Designing an antibody Fv against a SelB winged-helix domain protein

The target was a bacterial protein containing the fourth winged-helix domain of elongation factor SelB.

Target sequence: MQVPSPDELINTLKLDRNTARKIIQLMVKENALVKISDDMLIHRATVDKLIADVKALKSKNPKMGVGEFKDLTGVSRKFAIPLLEYLDRQRVTRRVGDERMIL

Starting Fv, with its heavy chain (HC) and light chain (LC) each numbered sequentially: VH: QVQLQQSGAELAKPGASVNLSCKASGYTFTSYTMHWVKQRPGQGLEWIGYIKPKFGVASYNQQFKDKATLTADKSSSTAYMQLSRLTYEDSSVYYCARPLQPMIGVPTPLDVWGTGTTVTVSS VL: DVLMTQIPLSLPVSLGDQASISCRSSQNLIDMFGNNALEWYLQKPGQSPKLLIYKGSNRASGVPDRFSGSGSGTDFTLKISRVEAEDLGVYYCFQGFALPFTFGSGTKLEIK

In silico complex, binder last:
């Protein structure tokens, strides 16, 4: 799974940049887009699917490495760490060394 | 050739449980999600959930979370759905379906379908 | 849950007619790459469903070019340019964007 940059998202709206930025800011405010990092916005529906899969893994194996996260969710390597850090902030996971504990 | 072979028809009494199977062939079972879909007689399709066999991870439509349990046996390339506490409303055809793409994020579209298993709940 | 509304519920046709089926979603189905998470399935009498269209407009392998999907966001259309006997059955739209995934109620394509 690849994630477009904020500039790529702006370009897909086919609007002037100021109007596009305001629409994106509104979507984040309304929780239709989730700000994963300064450079990374993802639809709430996509984040929900990722979280559902991670939470369902807990009963099978509560420890998850970055490789397992990528295999489970289908995210590309570039986006795996920012997404795991987001999951840490959301208390879905907690970092333990090189792995995450699913909470 | 990719195939999903579903188990034969089930006749059960109210309150019982049944275990439906879906045997995959012609592809690497652990590389793909498996979905389950319900169809009541003469009615439309309802998505039940999916399982990711590599991890044994399942996700359910909330309507089915207390009705269906999804499992997979990697050694036999077989997905299972157990339906518990059967009622007359569980009488349906149940399909397994594999998505077009390997297990990469979103698990659709549903490319290969099994032939369906008819479950009849009768006194 | 995303509600998928199909119109019409029943579509009587003569062989050779053009047919058009509408599907509306209660949510926008465009993902972050600009793809529509909308599919069309055909279920012929006594058979399992078969994928016809994915991403709103892409024909699945082996699907004749008389089938076309169009639309974007919330409004989608399936067209059959010249209906043949093997096209009869129930057509379902489906969204694979938001959990839980949902089907439309179906459109039965049948002979007048």
């Amino acid at each position: 799974m690849q994630v477009p940059s904020p500039d790529e998202l702006i370009n897909t709206l086919k609007l002037d940049r100021n109007t596009a930025r305001k629409i994106i800011q509104l979507m984040v405010k309304e929780n239709a887009l989730v700000k994963i990092s300064d450079d990374m916005l993802i639809h709430r529906a996509t984040v929900d699917k990722l979280i559902a899969d991670v939470k369902a893994l807990k009963s099978k194996n509560p420890k998850m490495g970055v490789g397992e996260f990528k295999d489970l969710t289908g995210v590309s390597r570039k986006f795996a760490i920012p997404l795991l850090e987001y999951l840490d902030r959301q208390r879905v996971t907690r970092r333990v060394g090189d792995e995450r504990m699913i909470l | 050739q990719v195939q999903l072979q579903q188990s034969g028809a089930e006749l059960a009494k109210p309150g019982a449980s049944v275990n439906l199977s879906c045997k995959a062939s012609g592809y690497t079972f652990t590389s793909y999600t498996m979905h389950w879909v319900k169809q009541r007689p003469g009615q439309g399709l309802e998505w039940i959930g999916y399982i990711k066999p590599k991890f044994g991870v399942a996700s359910y439509n909330q309507q089915f979370k207390d009705k269906a349990t999804l499992t997979a046996d990697k050694s036999s390339s077989t997905a299972y759905m157990q339906l518990s506490r059967l009622t007359y409303e569980d009488s349906s055809v149940y399909y397994c379906a594999r998505p077009l793409q390997p297990m990469i994020g979103v698990p659709t579209p549903l490319d290969v379908w099994g032939t369906g298993t008819t479950v009849t709940v009768s006194s | 849950d995303v509600l998928m509304t199909q119109i019409p519920l029943s579509l009587p046709v003569s062989l050779g007619d053009q047919a058009s089926i509408s599907c509306r979603s209660s949510q926008n189905l465009i993902d972050m790459f600009g793809n529509n998470a909308l599919e069309w399935y055909l279920q012929k009498p006594g058979q399992s469903p078969k994928l016809l269209i994915y991403k709103g407009s892409n024909r699945a392998s082996g699907v004749p070019d008389r089938f076309s999907g169009s639309g974007s966001g919330t409004d989608f259309t399936l067209k059959i340019s010249r209906v043949e006997a093997e096209d009869l059955g129930v057509y379902y739209c489906f969204q694979g964007f938001a959990l839980p995934f949902t089907f439309g109620s179906g459109t039965k394509l049948e002979i007048k």

All structures and effects on binding described here were computed, and none was measured.

1. The first mutant combined A to G at position 58 of the HC, in CDR-H2, with D to N at position 31 of the LC, in CDR-L1. HC A58 had only grazed target A56, and LC D31 had been just within reach of target H43. The pair was predicted to be deleterious, so the starting design remained the running best. No reliable binding pose emerged. Glycine may have loosened the loop, or the lost charge may have mattered, but such faint contacts did not explain the result.

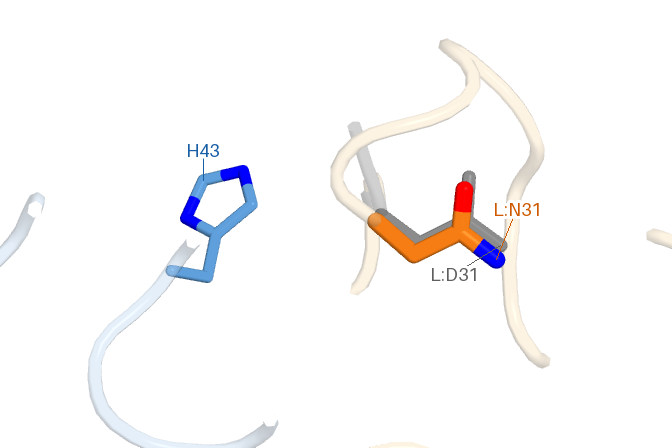
LC D to N at position 31 is shown near target H43, with the old side chain gray, the new one orange and the target blue. These views use one predicted model apiece and draw its polar contacts as dashes; the discussion ignores those that don't recur across predictions.

2. A single edit changed Y to H at position 50 of the HC, where the CDR-H2 tyrosine had formed a hydrogen bond with target D53. The modelled interface deteriorated, and the edit was dropped. The mutant could not be placed on the target with confidence. Histidine can also donate a hydrogen bond, but it is shorter and probably could not reach the carboxylate as the tyrosine hydroxyl had.

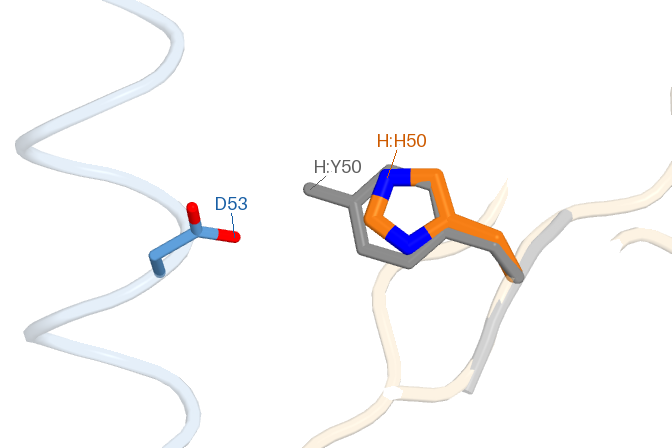
HC Y to H at position 50 is shown beside target D53.

3. Two HC edits came together in CDR-H2: F to N at position 55 and A to I at position 58. HC F55 had rested against target D71 and L72, while HC A58 had brushed target A56. This mutant was predicted to be strongly deleterious, and its pose was uncertain. A small polar amide would be a poor substitute for a ring lying against leucine, although the bulkier isoleucine could also have contributed.

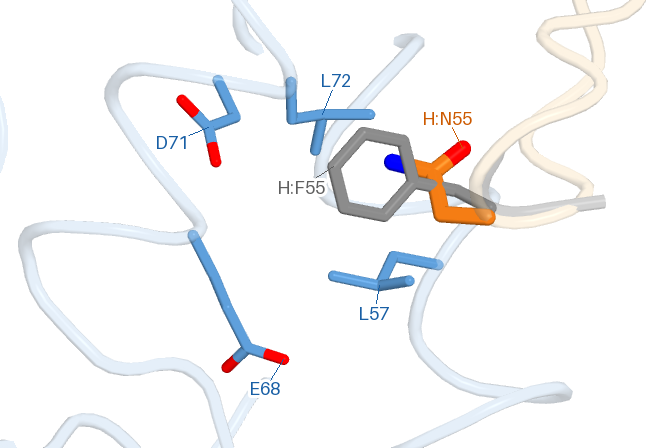
HC F to N at position 55 is overlaid on the earlier pose, with target L57, E68, D71 and L72.

4. This mutant carried F to M at position 55 and V to F at position 57 of the HC, plus F to T at position 97 of the LC, in CDR-L3. HC F55 had covered target D71 and L72, and HC V57 had nestled among target A56, L57 and L72. LC F97 had lain against target H43 and A45, with its backbone hydrogen-bonded to target K49. The modelled interface deteriorated sharply, leaving no dependable pose. Crowding at HC position 57 and the loss of either original ring were all plausible causes.

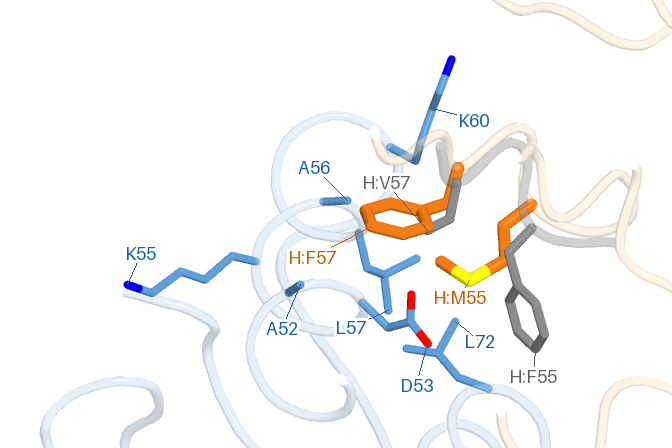
HC V to F at position 57 and F to M at position 55 are overlaid on the earlier pose, near target residues including D53, A56, L57 and L72.

5. In CDR-L3, the LC received G to M at position 96 and L to R at position 99. Both old residues had met target K49, the glycine marginally and the leucine through packing. The prediction was strongly deleterious, and the new contacts could not be established. Arginine would bring a positive charge close to the lysine, and methionine would need room that glycine had not, so repulsion or crowding may have been responsible.

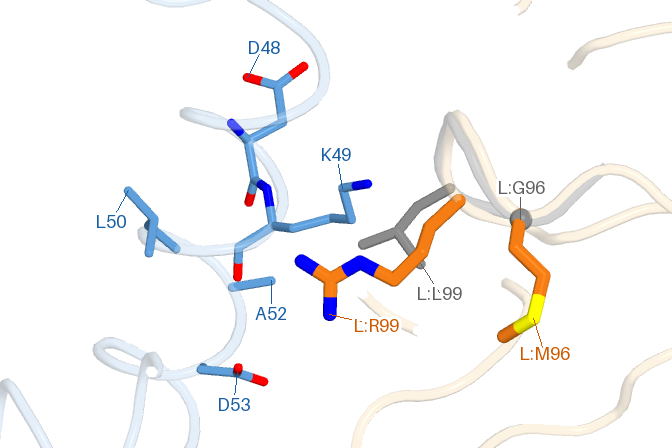
LC L to R at position 99 and G to M at position 96 are overlaid on the earlier pose, with target D48, K49, L50, A52 and D53.

6. Three loops changed at once, through F to T at position 55 and I to P at position 104 of the HC, and F to G at position 33 of the LC. HC F55 had contacted target D71 and L72, and HC I104, in CDR-H3, had leaned on target G74. LC F33, in CDR-L1, had lain along target Q2, V3 and P4. The modelled interface deteriorated. The Fv adopted a different pose, in which none of the new residues kept a consistent contact with the target. Removing so much nonpolar surface probably undermined the original arrangement.

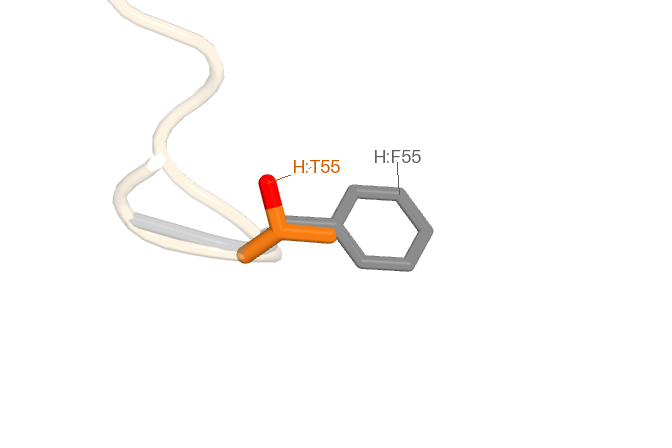
HC F to T at position 55 is shown with the old binder laid onto the new pose and no target residue close enough to draw.

7. The HC edits here were Y to K at position 50 and A to V at position 58. The tyrosine had hydrogen-bonded to target D53, and the alanine had scarcely reached target A56. Together they were predicted to be highly deleterious, with no trustworthy pose. Lysine might seem a natural partner for aspartate, but a flexible chain need not put its charge where a rigid ring held its hydroxyl. The valine's share of the effect could not be separated.

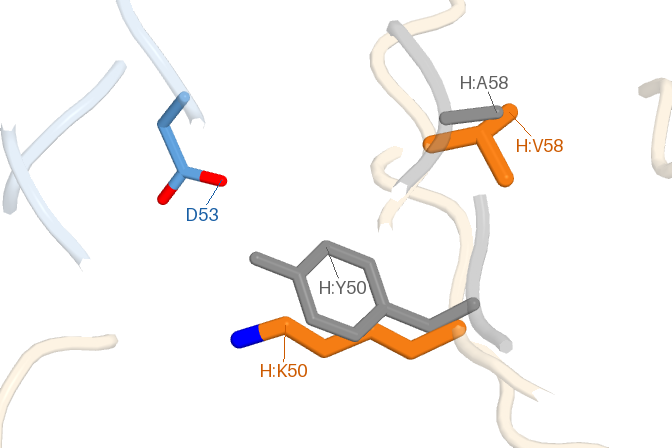
HC Y to K at position 50 and A to V at position 58 are shown with target D53.

8. The HC took Y to R at position 50, F to T at position 55 and G to T at position 105. HC Y50 had bonded to target D53, HC F55 had packed against target D71 and L72, and HC G105, in CDR-H3, had shared a backbone-to-backbone hydrogen bond with target T73. A large deterioration of the modelled interface followed, and the binding geometry was unresolved. Each edit put an existing contact at risk. Even a backbone bond can depend on residue identity, because glycine adopts conformations that threonine resists.

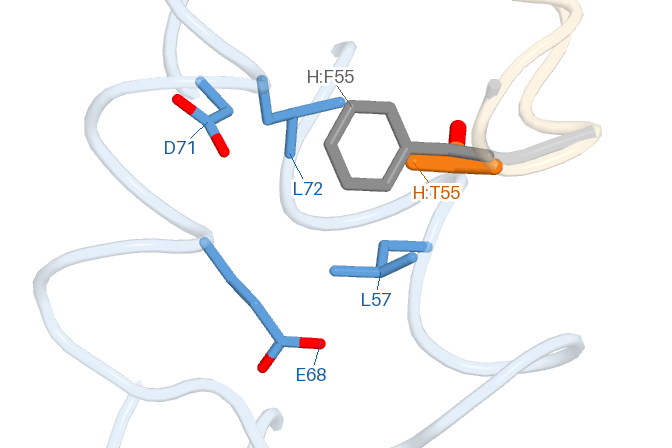
HC F to T at position 55 is superimposed on the earlier pose beside target L57, E68, D71 and L72.

9. This mutant paired F to A at position 55 with M to F at position 103, both in the HC. HC F55 had sat against target D71 and L72, whereas HC M103, in CDR-H3, had only skimmed D71. The combination was predicted to be strongly deleterious. No convincing pose was found. Alanine presumably left the ring's space empty, and a new phenylalanine on another loop did not make up for it, or did harm of its own.

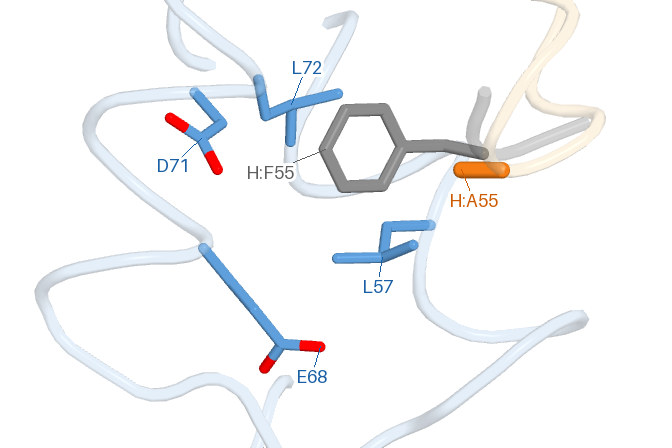
HC F to A at position 55 is overlaid on the earlier pose, with target L57, E68, D71 and L72.

10. The edits were V to S at position 57 of the HC, with I to N at position 30 and F to S at position 97 of the LC. HC V57 had touched target A56, L57 and L72, and LC I30, in CDR-L1, had grazed target H43. LC F97 had packed against target H43 and A45 and bonded through its backbone to target K49. The modelled interface deteriorated severely, and the Fv had no clear placement. Every edit exchanged a hydrophobic side chain for a polar one, which suggested lost packing without identifying the costliest position.

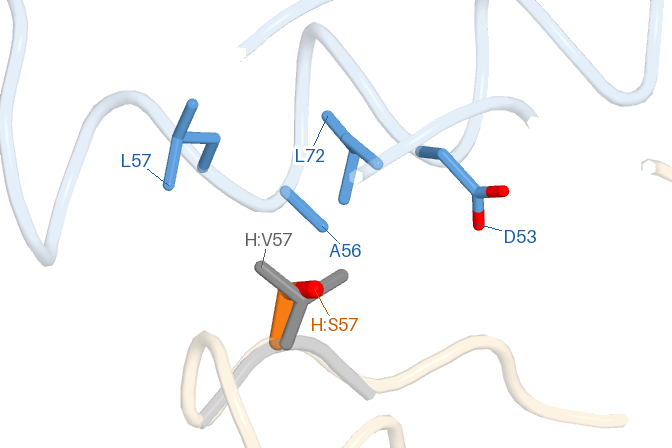
HC V to S at position 57 is overlaid on the earlier pose among target D53, A56, L57 and L72.

11. The only edit was F to R at position 55 of the HC, replacing the ring that had lain on target D71 and L72. It was predicted to be strongly deleterious and gave no reliable pose. Arginine could in principle have paired with D71, so the result suggested that nonpolar packing and shape mattered more here than complementary charge. Because this edit stood alone, it showed that a change at HC position 55 was enough to disrupt the modelled complex.

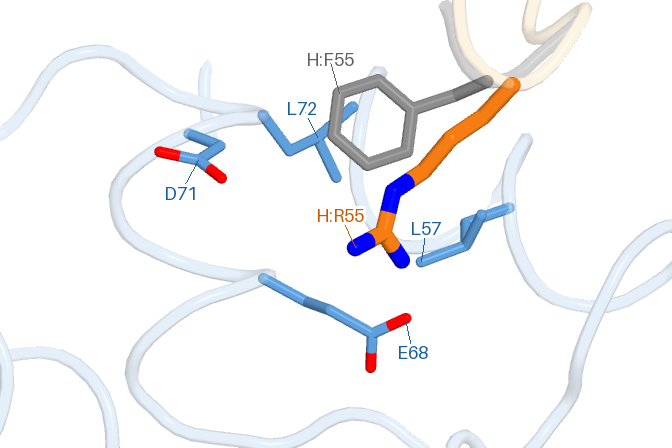
HC F to R at position 55 is superimposed on the earlier pose, with target L57, E68, D71 and L72.

12. The LC was edited from F to Y at position 97, where the ring had met target H43 and A45 and the backbone had bonded to target K49. This was predicted to be about neutral, and the starting design stayed the running best. LC Y97 kept the A45 packing and the K49 bond, and it now hydrogen-bonded to H43. Elsewhere, LC F33 gained contact with target M1. The retained ring probably preserved the fit, while the new hydrogen bond may only have repaid the cost of taking polar groups out of water.

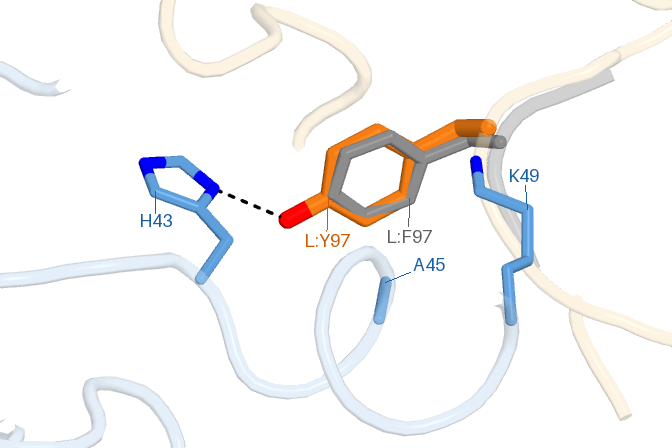
LC F to Y at position 97 is shown with target H43, A45 and K49.

13. In CDR-L1, the edit was M to T at position 32 of the LC. The methionine had stretched across target P4, I42, H43 and T46. The modelled interface improved, and this mutant became the running best. LC T32 touched only P4 and H43, and HC I104 lost its packing against target G74. A shorter side chain may have let the Fv settle differently, but the contacts themselves did not account for the gain.

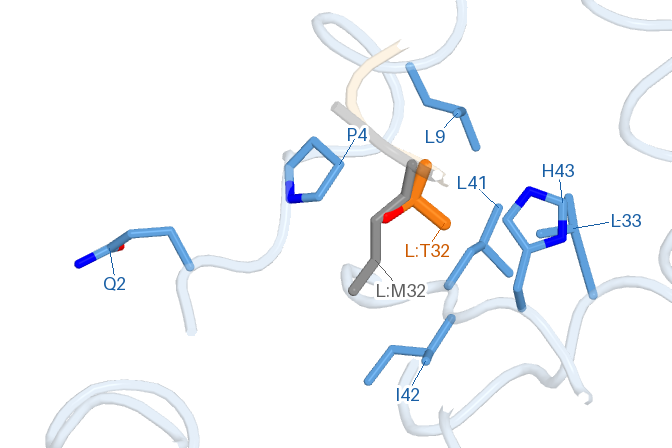
LC M to T at position 32 is shown among target residues including Q2, P4, I42 and H43.

14. On the LC T32 background came F to W at position 55 of the HC, with F to D at position 97 and F to D at position 101 of the LC. In the running best, HC F55 had contacted target L57, D71 and L72. LC F97 had kept its packing against target H43 and A45 and its backbone bond to target K49, and LC F101, also in CDR-L3, had pressed against that lysine. The mutant was predicted to be strongly deleterious and was discarded. HC W55 retained D71 and L72 but lost L57, and LC D97 hardly reached the old partners. LC D101 formed a salt bridge with K49, while new hydrogen bonds joined LC T32 to the H43 backbone and the LC G96 backbone to K49. These polar gains apparently could not replace the lost aromatic packing, though no single edit could be blamed.

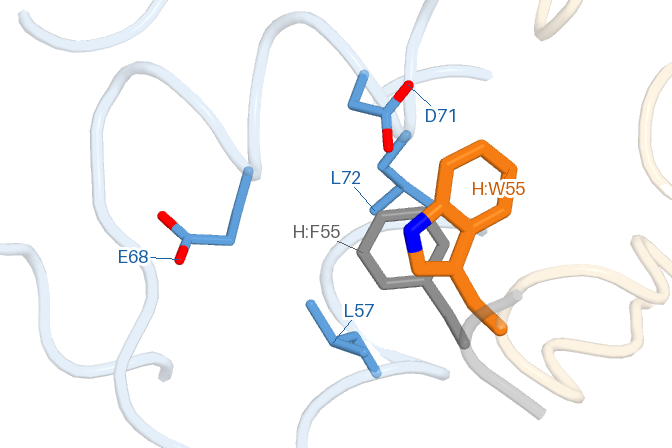
HC F to W at position 55 is shown with target L57, E68, D71 and L72.

15. CDR-H3 of the HC received P to Q at position 99, L to Q at position 100 and I to L at position 104. The first two residues had made no lasting contact with the target, and HC I104 had by now only brushed target M1, T73 and G74. The set was predicted to be beneficial, and all three edits joined LC T32 in the running best. HC L104 packed against target M1, T46 and V75, and HC M103 also gained packing against M1. Neither glutamine engaged the target steadily. Leucine's different branching plausibly suited this largely nonpolar patch, although the glutamines may have helped by reshaping the loop.

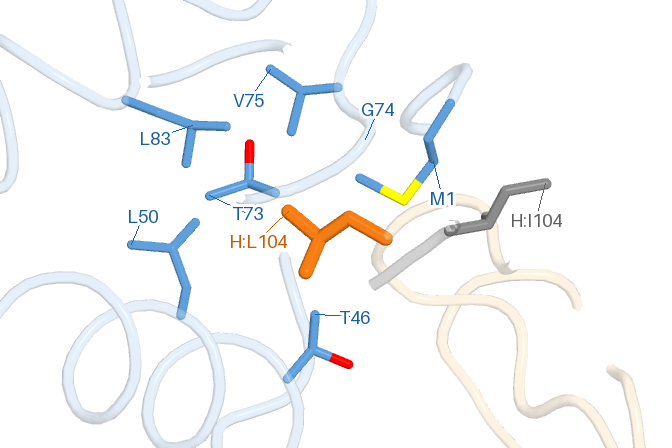
HC I to L at position 104 is shown with the old binder laid onto the new pose, near target M1, T46, L50, T73, G74, V75 and L83.

16. This mutant combined Q to N at position 101 of the HC, in CDR-H3, with T to M at position 32 of the LC, restoring the original residue there. HC Q101 had lacked a stable target contact, and LC T32 had by this stage packed only against target P4. The modelled interface improved, and both edits were kept. HC N101 likewise made no steady contact, and LC M32 still met only P4. HC Y50 and K52 stopped packing against target D53, and HC K52 lost its hydrogen bond to the backbone of target L72. These changes did not explain the improvement. The asparagine may have acted through loop shape, or the preference at LC position 32 may have shifted once CDR-H3 had changed.

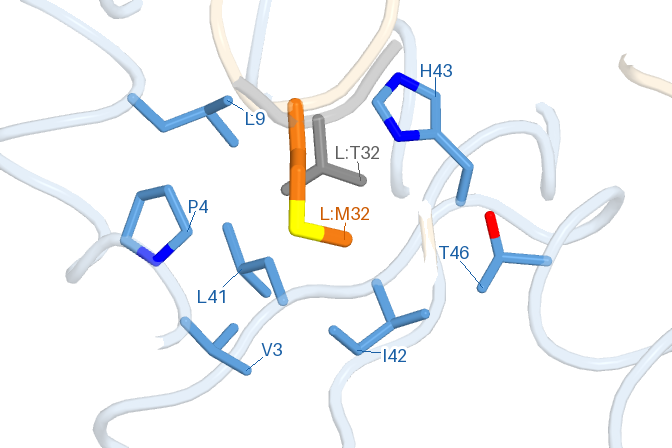
LC T to M at position 32 is shown among target residues including V3, P4, I42, H43 and T46.

Mutant 16 was the best design overall, with a confidently modelled interface that was greatly improved over the start. Its net edits all lay in CDR-H3 of the HC: P to Q at position 99, L to Q at position 100, Q to N at position 101 and I to L at position 104.

Final sequence: VH: QVQLQQSGAELAKPGASVNLSCKASGYTFTSYTMHWVKQRPGQGLEWIGYIKPKFGVASYNQQFKDKATLTADKSSSTAYMQLSRLTYEDSSVYYCARQQNPMLGVPTPLDVWGTGTTVTVSS VL: DVLMTQIPLSLPVSLGDQASISCRSSQNLIDMFGNNALEWYLQKPGQSPKLLIYKGSNRASGVPDRFSGSGSGTDFTLKISRVEAEDLGVYYCFQGFALPFTFGSGTKLEIK

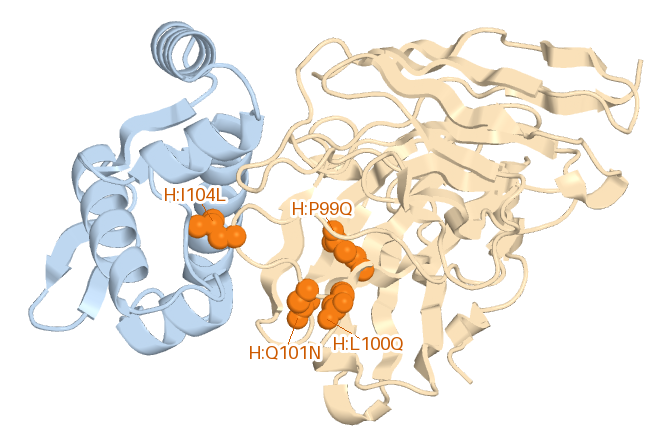
The whole final complex is shown with the target pale blue, the binder pale orange and the side chains that differ from the start as orange spheres.

For this target, the predictions favored well-fitted hydrophobic side chains around a few precise polar contacts. In CDR-H2, that meant phenylalanine at HC position 55 against target D71 and L72, and a compact valine at HC position 57 against target D53, A56 and L57. Target D53 also took a hydrogen bond from HC Y50 and formed a salt bridge with HC K52. In CDR-H3, the favored loop placed HC M103 on target M1 and HC L104 among target T46, L50, T73 and V75, with a hydrogen bond between the L104 and T73 backbones.

On the LC, the predictions favored an aromatic ring, F or Y, at position 97 beside target H43 and A45. Its backbone bonded to target K49, which was flanked by the nonpolar LC L99 and F101. LC F33 covered target M1 and P4, and the LC I30 backbone bonded to target H43. LC position 32 accommodated either M or T against target P4, depending on the background.

The clearest edits to avoid were arginine at HC position 55 and histidine at HC position 50, each predicted to be deleterious alone. Combined edits also argued against shrinking the hydrophobic contact residues, making them polar, or trading rings for charges merely because an opposite charge lay nearby. The predicted gains came with CDR-H2 and CDR-L3 left intact.